The starting design was a 70-residue helical minibinder set against cytochrome c556 from Idiomarinaceae. All structures and effects on binding described here were computed, and none was tested by experiment.

Target sequence: MKKSLSVLFTAVALGLSTSAVADENAFNDGDKAVEYRQKALSVMQQNFAAMAEMVKGEVDYDAQVFANRANDFEKLAGIPWSGFAVEGAMPGDNSDALTAIWDNWEDFQERSNDLQQYASKLASAAESGSMDNIKPVFMDTAQTCKGCHDEYKD

Starting design: MTDEEIDAAIERNKERAARAEARGDTFDLIMRVLRIADLYRERGIDIRGLLEEALTSEWFKFILELLRKR

Here is the predicted structure of the unmutated complex.
């Protein structure tokens, strides 16, 4: 009978769904917020690196591939910052982020907004399909990344 | 920063850049190269001389050329 299958399936499936994953999330728990922003930043950095390799010529430039990486980078550029505003996500809670972020919160937010604006400009430049148009905007974006890293990460 | 502190920071970032390059971490590599360029500027070192010193690092040379064109 099909009914004995549902009992075993329920125990297996629900057993996985009742763990700590369901109780807390990145938007209400400091340790989860740290994990969230680190993962979001890692994915963002991977898209940046893929673009950098094409800008350098280490990987052949493909206009559509570059535009895809730039579009994903733009979408990601708005995502990590929620992971800094959660209670318990401050430095000293097992995070590599410098306490200076929270001492200089307005500056940190301004830099994150600048990054998002430069990411948008880079995605627009990518639409041109011209590396000559891309390179100056790519470097402006890289300098924005560096600025935040210099101030707020070792 | 004193000149000695700047020089020590340059060496630390060169070591980190080399490790980032060895593990294929292009993002961290670029961040370290940009930091080194700023530290050299603070030390008063001309970018042309810096390019000659960096001839053995393709990423360093590439980033410095892009910075120079701006």

The binder sat on the target mainly through its second and fourth helices. On helix 2, Thr26 lay against the target's Ala49 and Glu53, Phe27 against Gln45, Phe48, Cys145 and His149, and Met31, Leu34 and Asp38 along the stretch from Ala142 to Lys146. On helix 4, Trp59 and Phe62 covered the target's surface from Ala52 to Glu58, while Ile63, Leu66 and Leu67 gathered around its Met139, as did the loop residue Arg70. Each trial made a swap in the baseline, meaning the best design up to that point.

The first trial put arginine in place of the binder's Leu67, and predicted binding was far weaker than the baseline's. Leucine had rested against the target's Met139 from helix 4. The variant could not be placed on the target with confidence, so there were no reliable new contacts to explain the loss. Leu67 was kept.

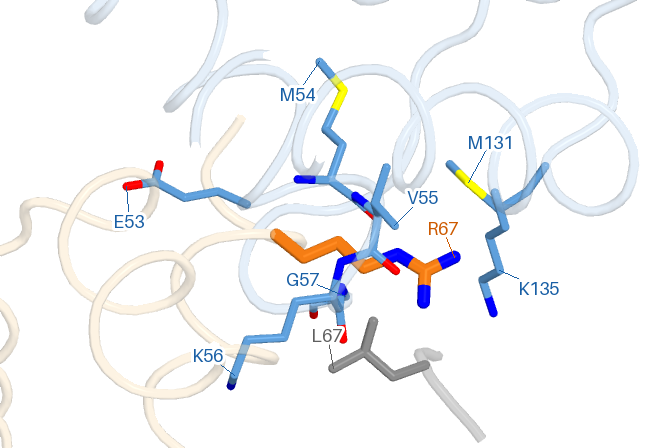
Arginine in place of Leu67, overlaid on the baseline pose near the target's Val55, Lys56 and Lys135, with the old side chain gray, the new one orange and target residues blue. Only one of the repeated predictions is pictured each time, with dashes for its possible hydrogen bonds; the text goes by what most predictions agree on, which may be fewer bonds.

For glutamate in place of the binder's Leu34, the computed verdict on binding was strongly unfavorable. This helix 2 leucine had lain against the target's Ala142 and Lys146, and the variant had no dependable pose. Although glutamate can pair with lysine, the position probably needed a nonpolar side chain fitted to the alanine and the lysine's hydrocarbon stem. The swap was dropped.

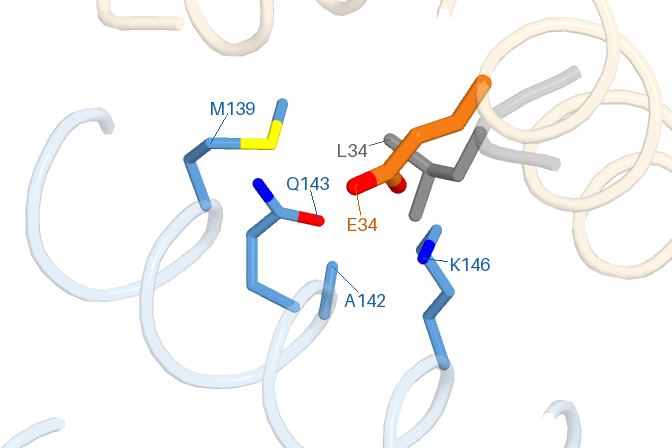
Glutamate in place of Leu34, overlaid on the baseline pose beside the target's Met139, Ala142, Gln143 and Lys146.

Modeling methionine in place of the binder's Phe62 suggested poorer binding. The ring had covered the target's Val55 and Lys56 from helix 4, whereas the variant's placement was uncertain. Methionine is also hydrophobic, so the broad, rigid shape of phenylalanine may have been what mattered. Phe62 stayed.

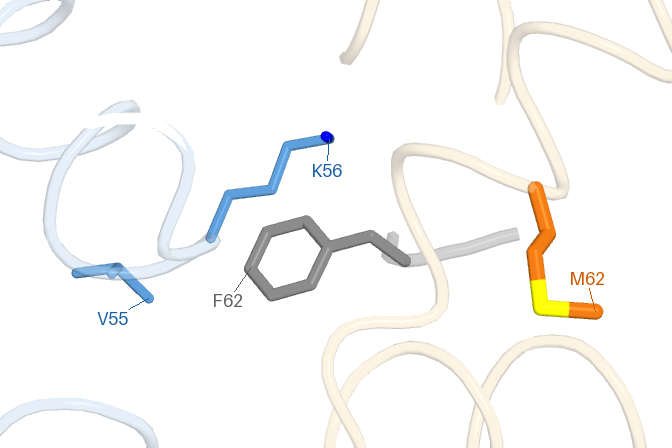
Methionine in place of Phe62, overlaid on the baseline pose next to the target's Val55 and Lys56.

With isoleucine in place of the binder's Thr26, the predicted advantage went to the variant. Threonine, on helix 2, had touched the target's Ala49 and hydrogen-bonded to Glu53. Isoleucine gave up that bond and packed against both residues. An exposed hydrogen bond competes with water, and the added nonpolar surface was probably worth more. Ile26 entered the baseline.

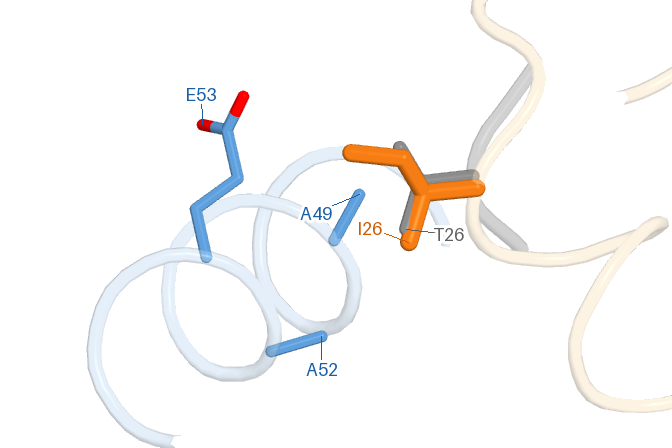
Isoleucine in place of Thr26, with the target's Ala49, Ala52 and Glu53.

Arginine in place of the binder's Leu67, tried on this new baseline, was predicted to bind much more weakly. Leucine had still been in contact with the target's Met139, and again no trustworthy pose emerged for the variant. Ile26 had not been enough to make the swap tolerable, and it was discarded.

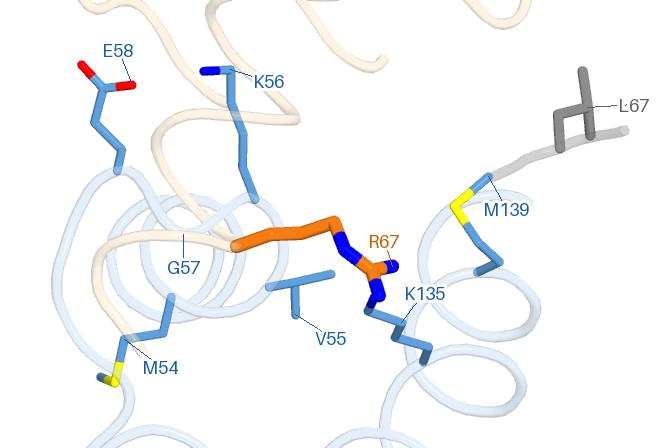
Arginine in place of Leu67, overlaid on the baseline pose near the target's Lys56, Lys135 and Met139.

The modeled verdict on arginine in place of the binder's Trp59 was heavily unfavorable. Tryptophan had spread across the target's Ala52, Glu53 and Lys56, and without it the binder's position became uncertain. Arginine might have paired with Glu53, but a flexible, charged chain was presumably a poor substitute for the wide indole ring. Trp59 was retained.

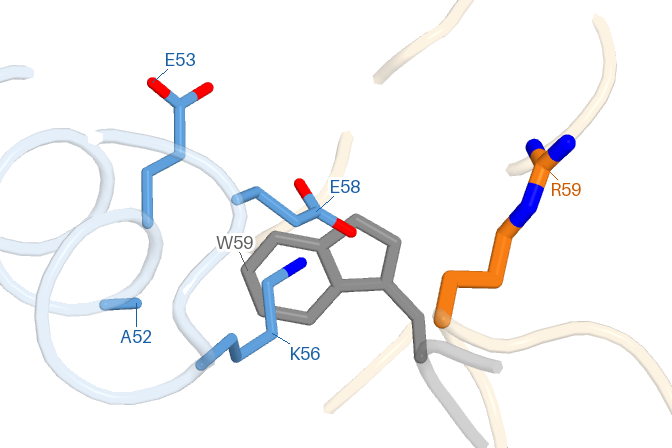
Arginine in place of Trp59, with the target's Ala52, Glu53, Lys56 and Glu58.

Calculations on glycine in place of the binder's Asp38 pointed to far poorer binding. Aspartate had lain against the target's Lys146 and formed a salt bridge with it, despite being close to the like-charged Asp150. The variant yielded no reliable arrangement. Losing the bridge probably outweighed any relief from repulsion, and glycine may also have loosened helix 2. Asp38 remained.

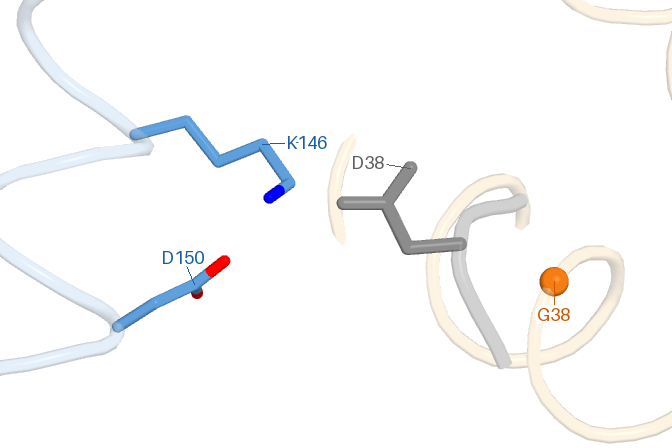
Glycine in place of Asp38, overlaid on the baseline pose beside the target's Lys146 and Asp150.

With glycine in place of the binder's Arg35, the baseline held the predicted advantage. In that baseline, the arginine reached from helix 2 to form a salt bridge with the target's Asp150, whereas glycine only grazed Lys146. The lost charge pair and glycine's low helix propensity were both plausible causes, and the swap was not adopted.

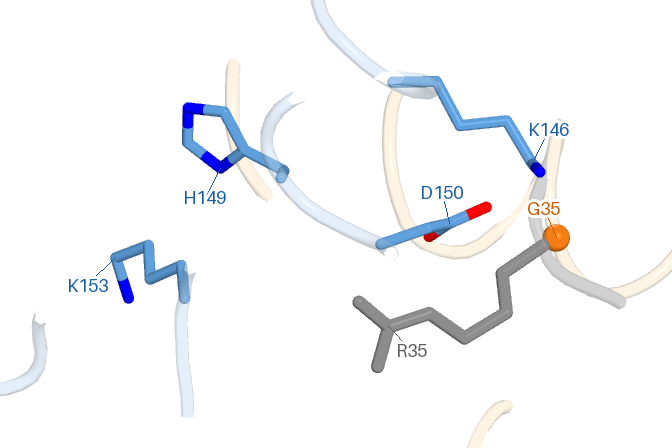
Glycine in place of Arg35, with the target's Lys146, His149, Asp150 and Lys153.

Isoleucine in place of the binder's Leu67 gave far weaker predicted binding than the baseline. Leucine's contact with the target's Met139 gave way to a model with no settled pose. Isoleucine has the same size and is similarly nonpolar, so hydrophobicity alone evidently did not suffice. Its branching near the backbone may have suited the helix less well. The baseline was unchanged.

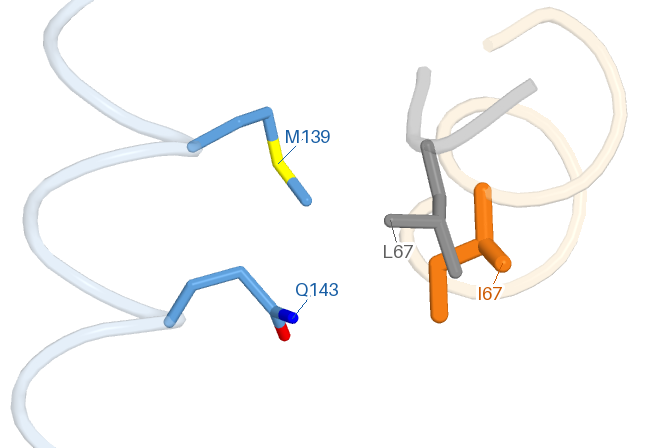
Isoleucine in place of Leu67, with the target's Met139 and Gln143.

For proline in place of the binder's Leu55, the computed verdict was strongly favorable. Neither side chain made lasting contact with the target from this loop position, but the binder's Trp59 now also packed against the target's Glu58. Proline restricts the backbone, and it may have steadied the loop leading into helix 4 and so helped seat the tryptophan. Pro55 was carried forward alongside Ile26.

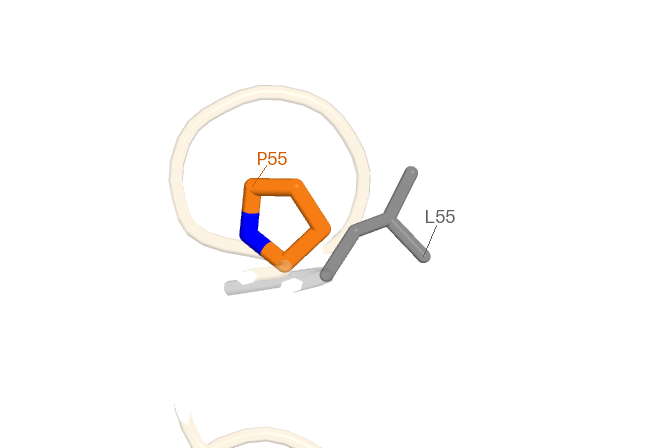
Proline in place of Leu55, with no target residue near enough to be drawn.

Modeling methionine in place of the binder's Glu58 indicated poorer binding. Both side chains only brushed the target's Lys56, but farther along helix 4, Leu66 lost its contact with the target's Lys135. Removing a negative charge near a lysine, or a small shift of the helix, could have been responsible. The glutamate was kept.

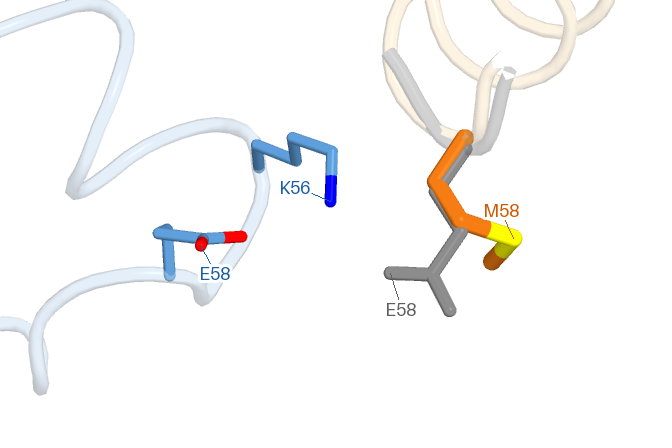
Methionine in place of the binder's Glu58, with the target's Lys56 and Glu58.

Phenylalanine in place of the binder's Leu66 left the predicted advantage with the baseline. The ring met the same target residues as leucine, Lys135 and Met139. Elsewhere, however, the binder's Trp59 lost its packing against the target's Glu58, and Arg70 lost its packing against Met139. The bulkier side chain may have displaced helix 4, and Leu66 was left as it was.

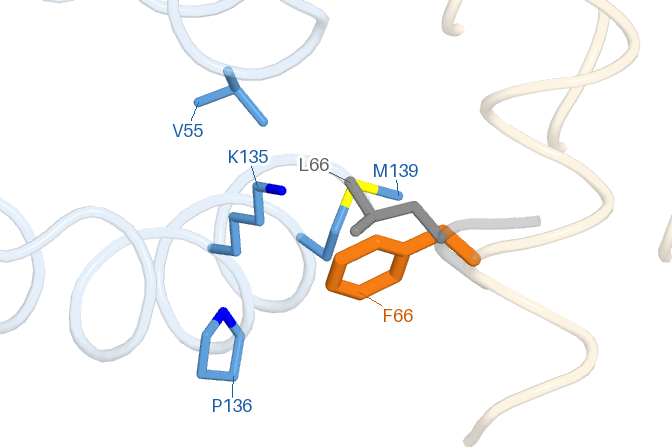
Phenylalanine in place of Leu66, with the target's Val55, Lys135, Pro136 and Met139.

Glutamate in place of the binder's Trp59 was predicted to bind far more weakly than the baseline. Tryptophan had covered the target's Ala52, Glu53, Lys56 and Glu58, and the variant could not be positioned reliably. The target's glutamates may have repelled the new charge, but since arginine had also fared badly, loss of the ring was the likelier common cause. Trp59 stayed.

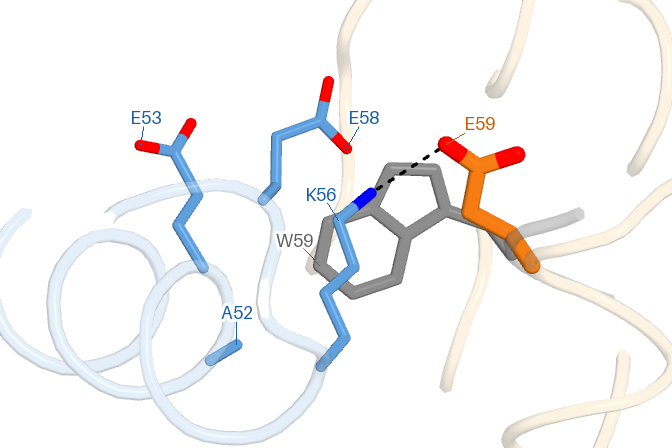
Glutamate in place of Trp59, with the target's Ala52, Glu53, Lys56 and Glu58.

For arginine in place of the binder's Leu67, now on the baseline containing Pro55, the predicted verdict was favorable. Arginine lay against the target's Met139 as leucine had, presumably through its hydrocarbon stem, and the binder's Leu34 gained contact with that methionine. Pro55 was the only difference from the previous attempt at this swap. It may have secured helix 4 enough to accommodate arginine, although the contacts did not establish this. Arg67 joined the baseline.

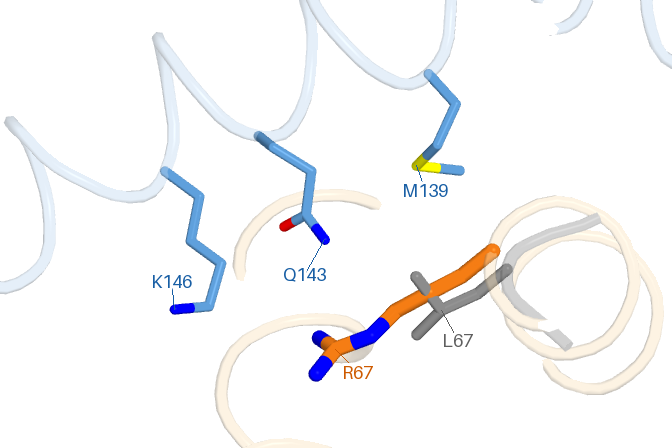
Arginine in place of Leu67, with the target's Met139, Gln143 and Lys146.

Modeling serine in place of the binder's Thr56 suggested essentially unchanged binding. Neither residue engaged the target consistently from this loop position. Both are small and carry a hydroxyl, so the missing methyl group apparently mattered little. The baseline kept its threonine.

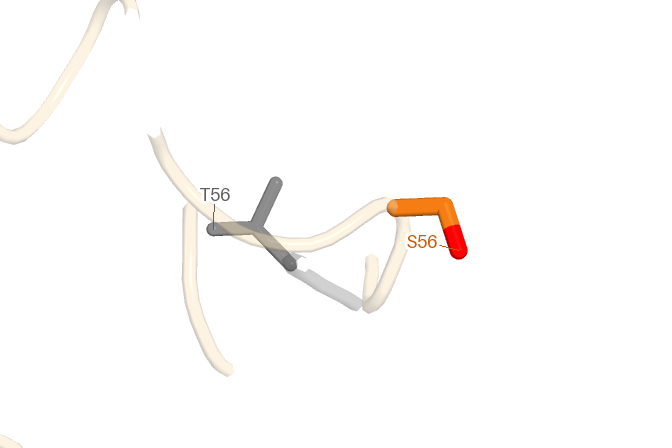
Serine in place of Thr56, with no target residue within drawing range.

With tryptophan in place of the binder's Leu34, the baseline had a large predicted advantage. Tryptophan kept leucine's contacts with the target's Ala142, Gln143 and Lys146 but lost Met139. The binder's Asp38, Trp59 and Leu66 also stopped packing against the target's Lys146, Glu58 and Lys135, respectively. A new salt bridge from the binder's Arg12 to the target's Asp154 did not compensate. The ring was probably too large and shifted both helices, and the swap was set aside.

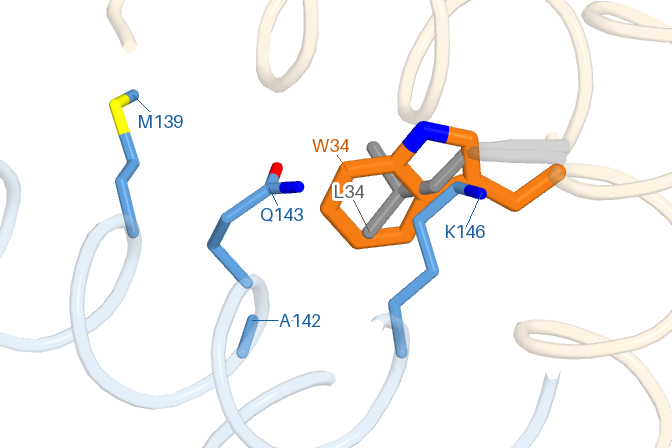
Tryptophan in place of Leu34, with the target's Met139, Ala142, Gln143 and Lys146.

Tyrosine in place of the binder's Leu66 gave much weaker predicted binding than the baseline. It retained leucine's contact with the target's Met139 but not with Lys135. The binder's Phe62 gained contact with Met139, while Leu34 and Arg67 lost theirs, and Trp59 no longer packed against the target's Glu58. As with phenylalanine, an aromatic ring seemed to disturb the surrounding fit. Leu66 was retained.

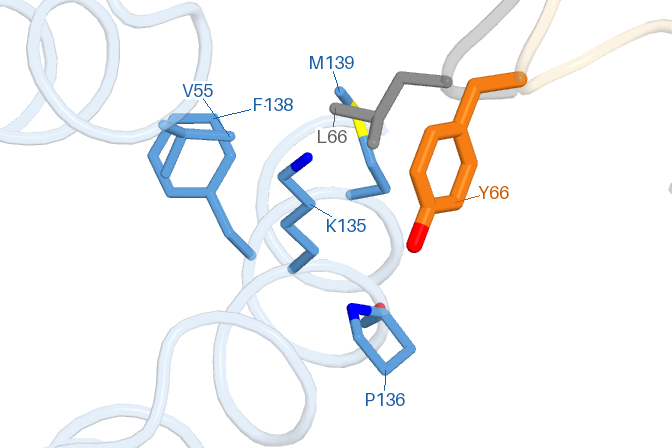
Tyrosine in place of Leu66, with the target's Val55, Lys135, Pro136, Phe138 and Met139.

The best design overall carried Ile26, Pro55 and Arg67. Its interface was modeled with confidence, and it was predicted to bind far better than the starting design.

Final design: MTDEEIDAAIERNKERAARAEARGDIFDLIMRVLRIADLYRERGIDIRGLLEEAPTSEWFKFILELRRKR

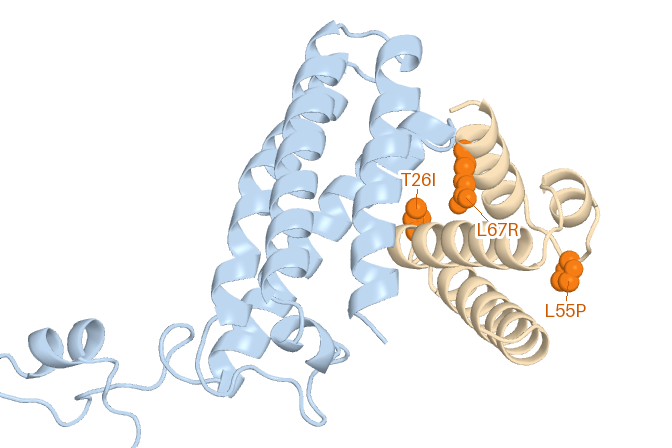
The whole final complex, with the target pale blue, the binder pale orange and the side chains that differ from the start as orange spheres.

On helix 2, the predictions favored nonpolar side chains of moderate size: isoleucine at binder position 26 against the target's Ala49 and Glu53, and leucine at 34 against Met139, Ala142, Gln143 and Lys146. They also favored Asp38, paired with the target's Lys146, and Arg35, although its bridge to Asp150 was not among the final contacts. The binder's Phe27 and Met31 lay against the target's Cys145 and His149, Arg16 hydrogen-bonded to the backbone of Asp154, and Arg70 formed a salt bridge with Asp140, but none was varied.

On helix 4, the predictions favored aromatic rings at 59 and 62 over the target's surface around Lys56, glutamate at 58, and leucine at 66 against the target's Lys135 and Met139. Proline at 55 helped without steady contact with the target, and arginine at 67 was preferred only once that proline was present. The swaps to avoid, by these estimates, were charged residues at 59, methionine at 58 or 62, glutamate or tryptophan at 34, glycine at 35 or 38, aromatic rings at 66 and, on the baseline where it was tried, isoleucine at 67.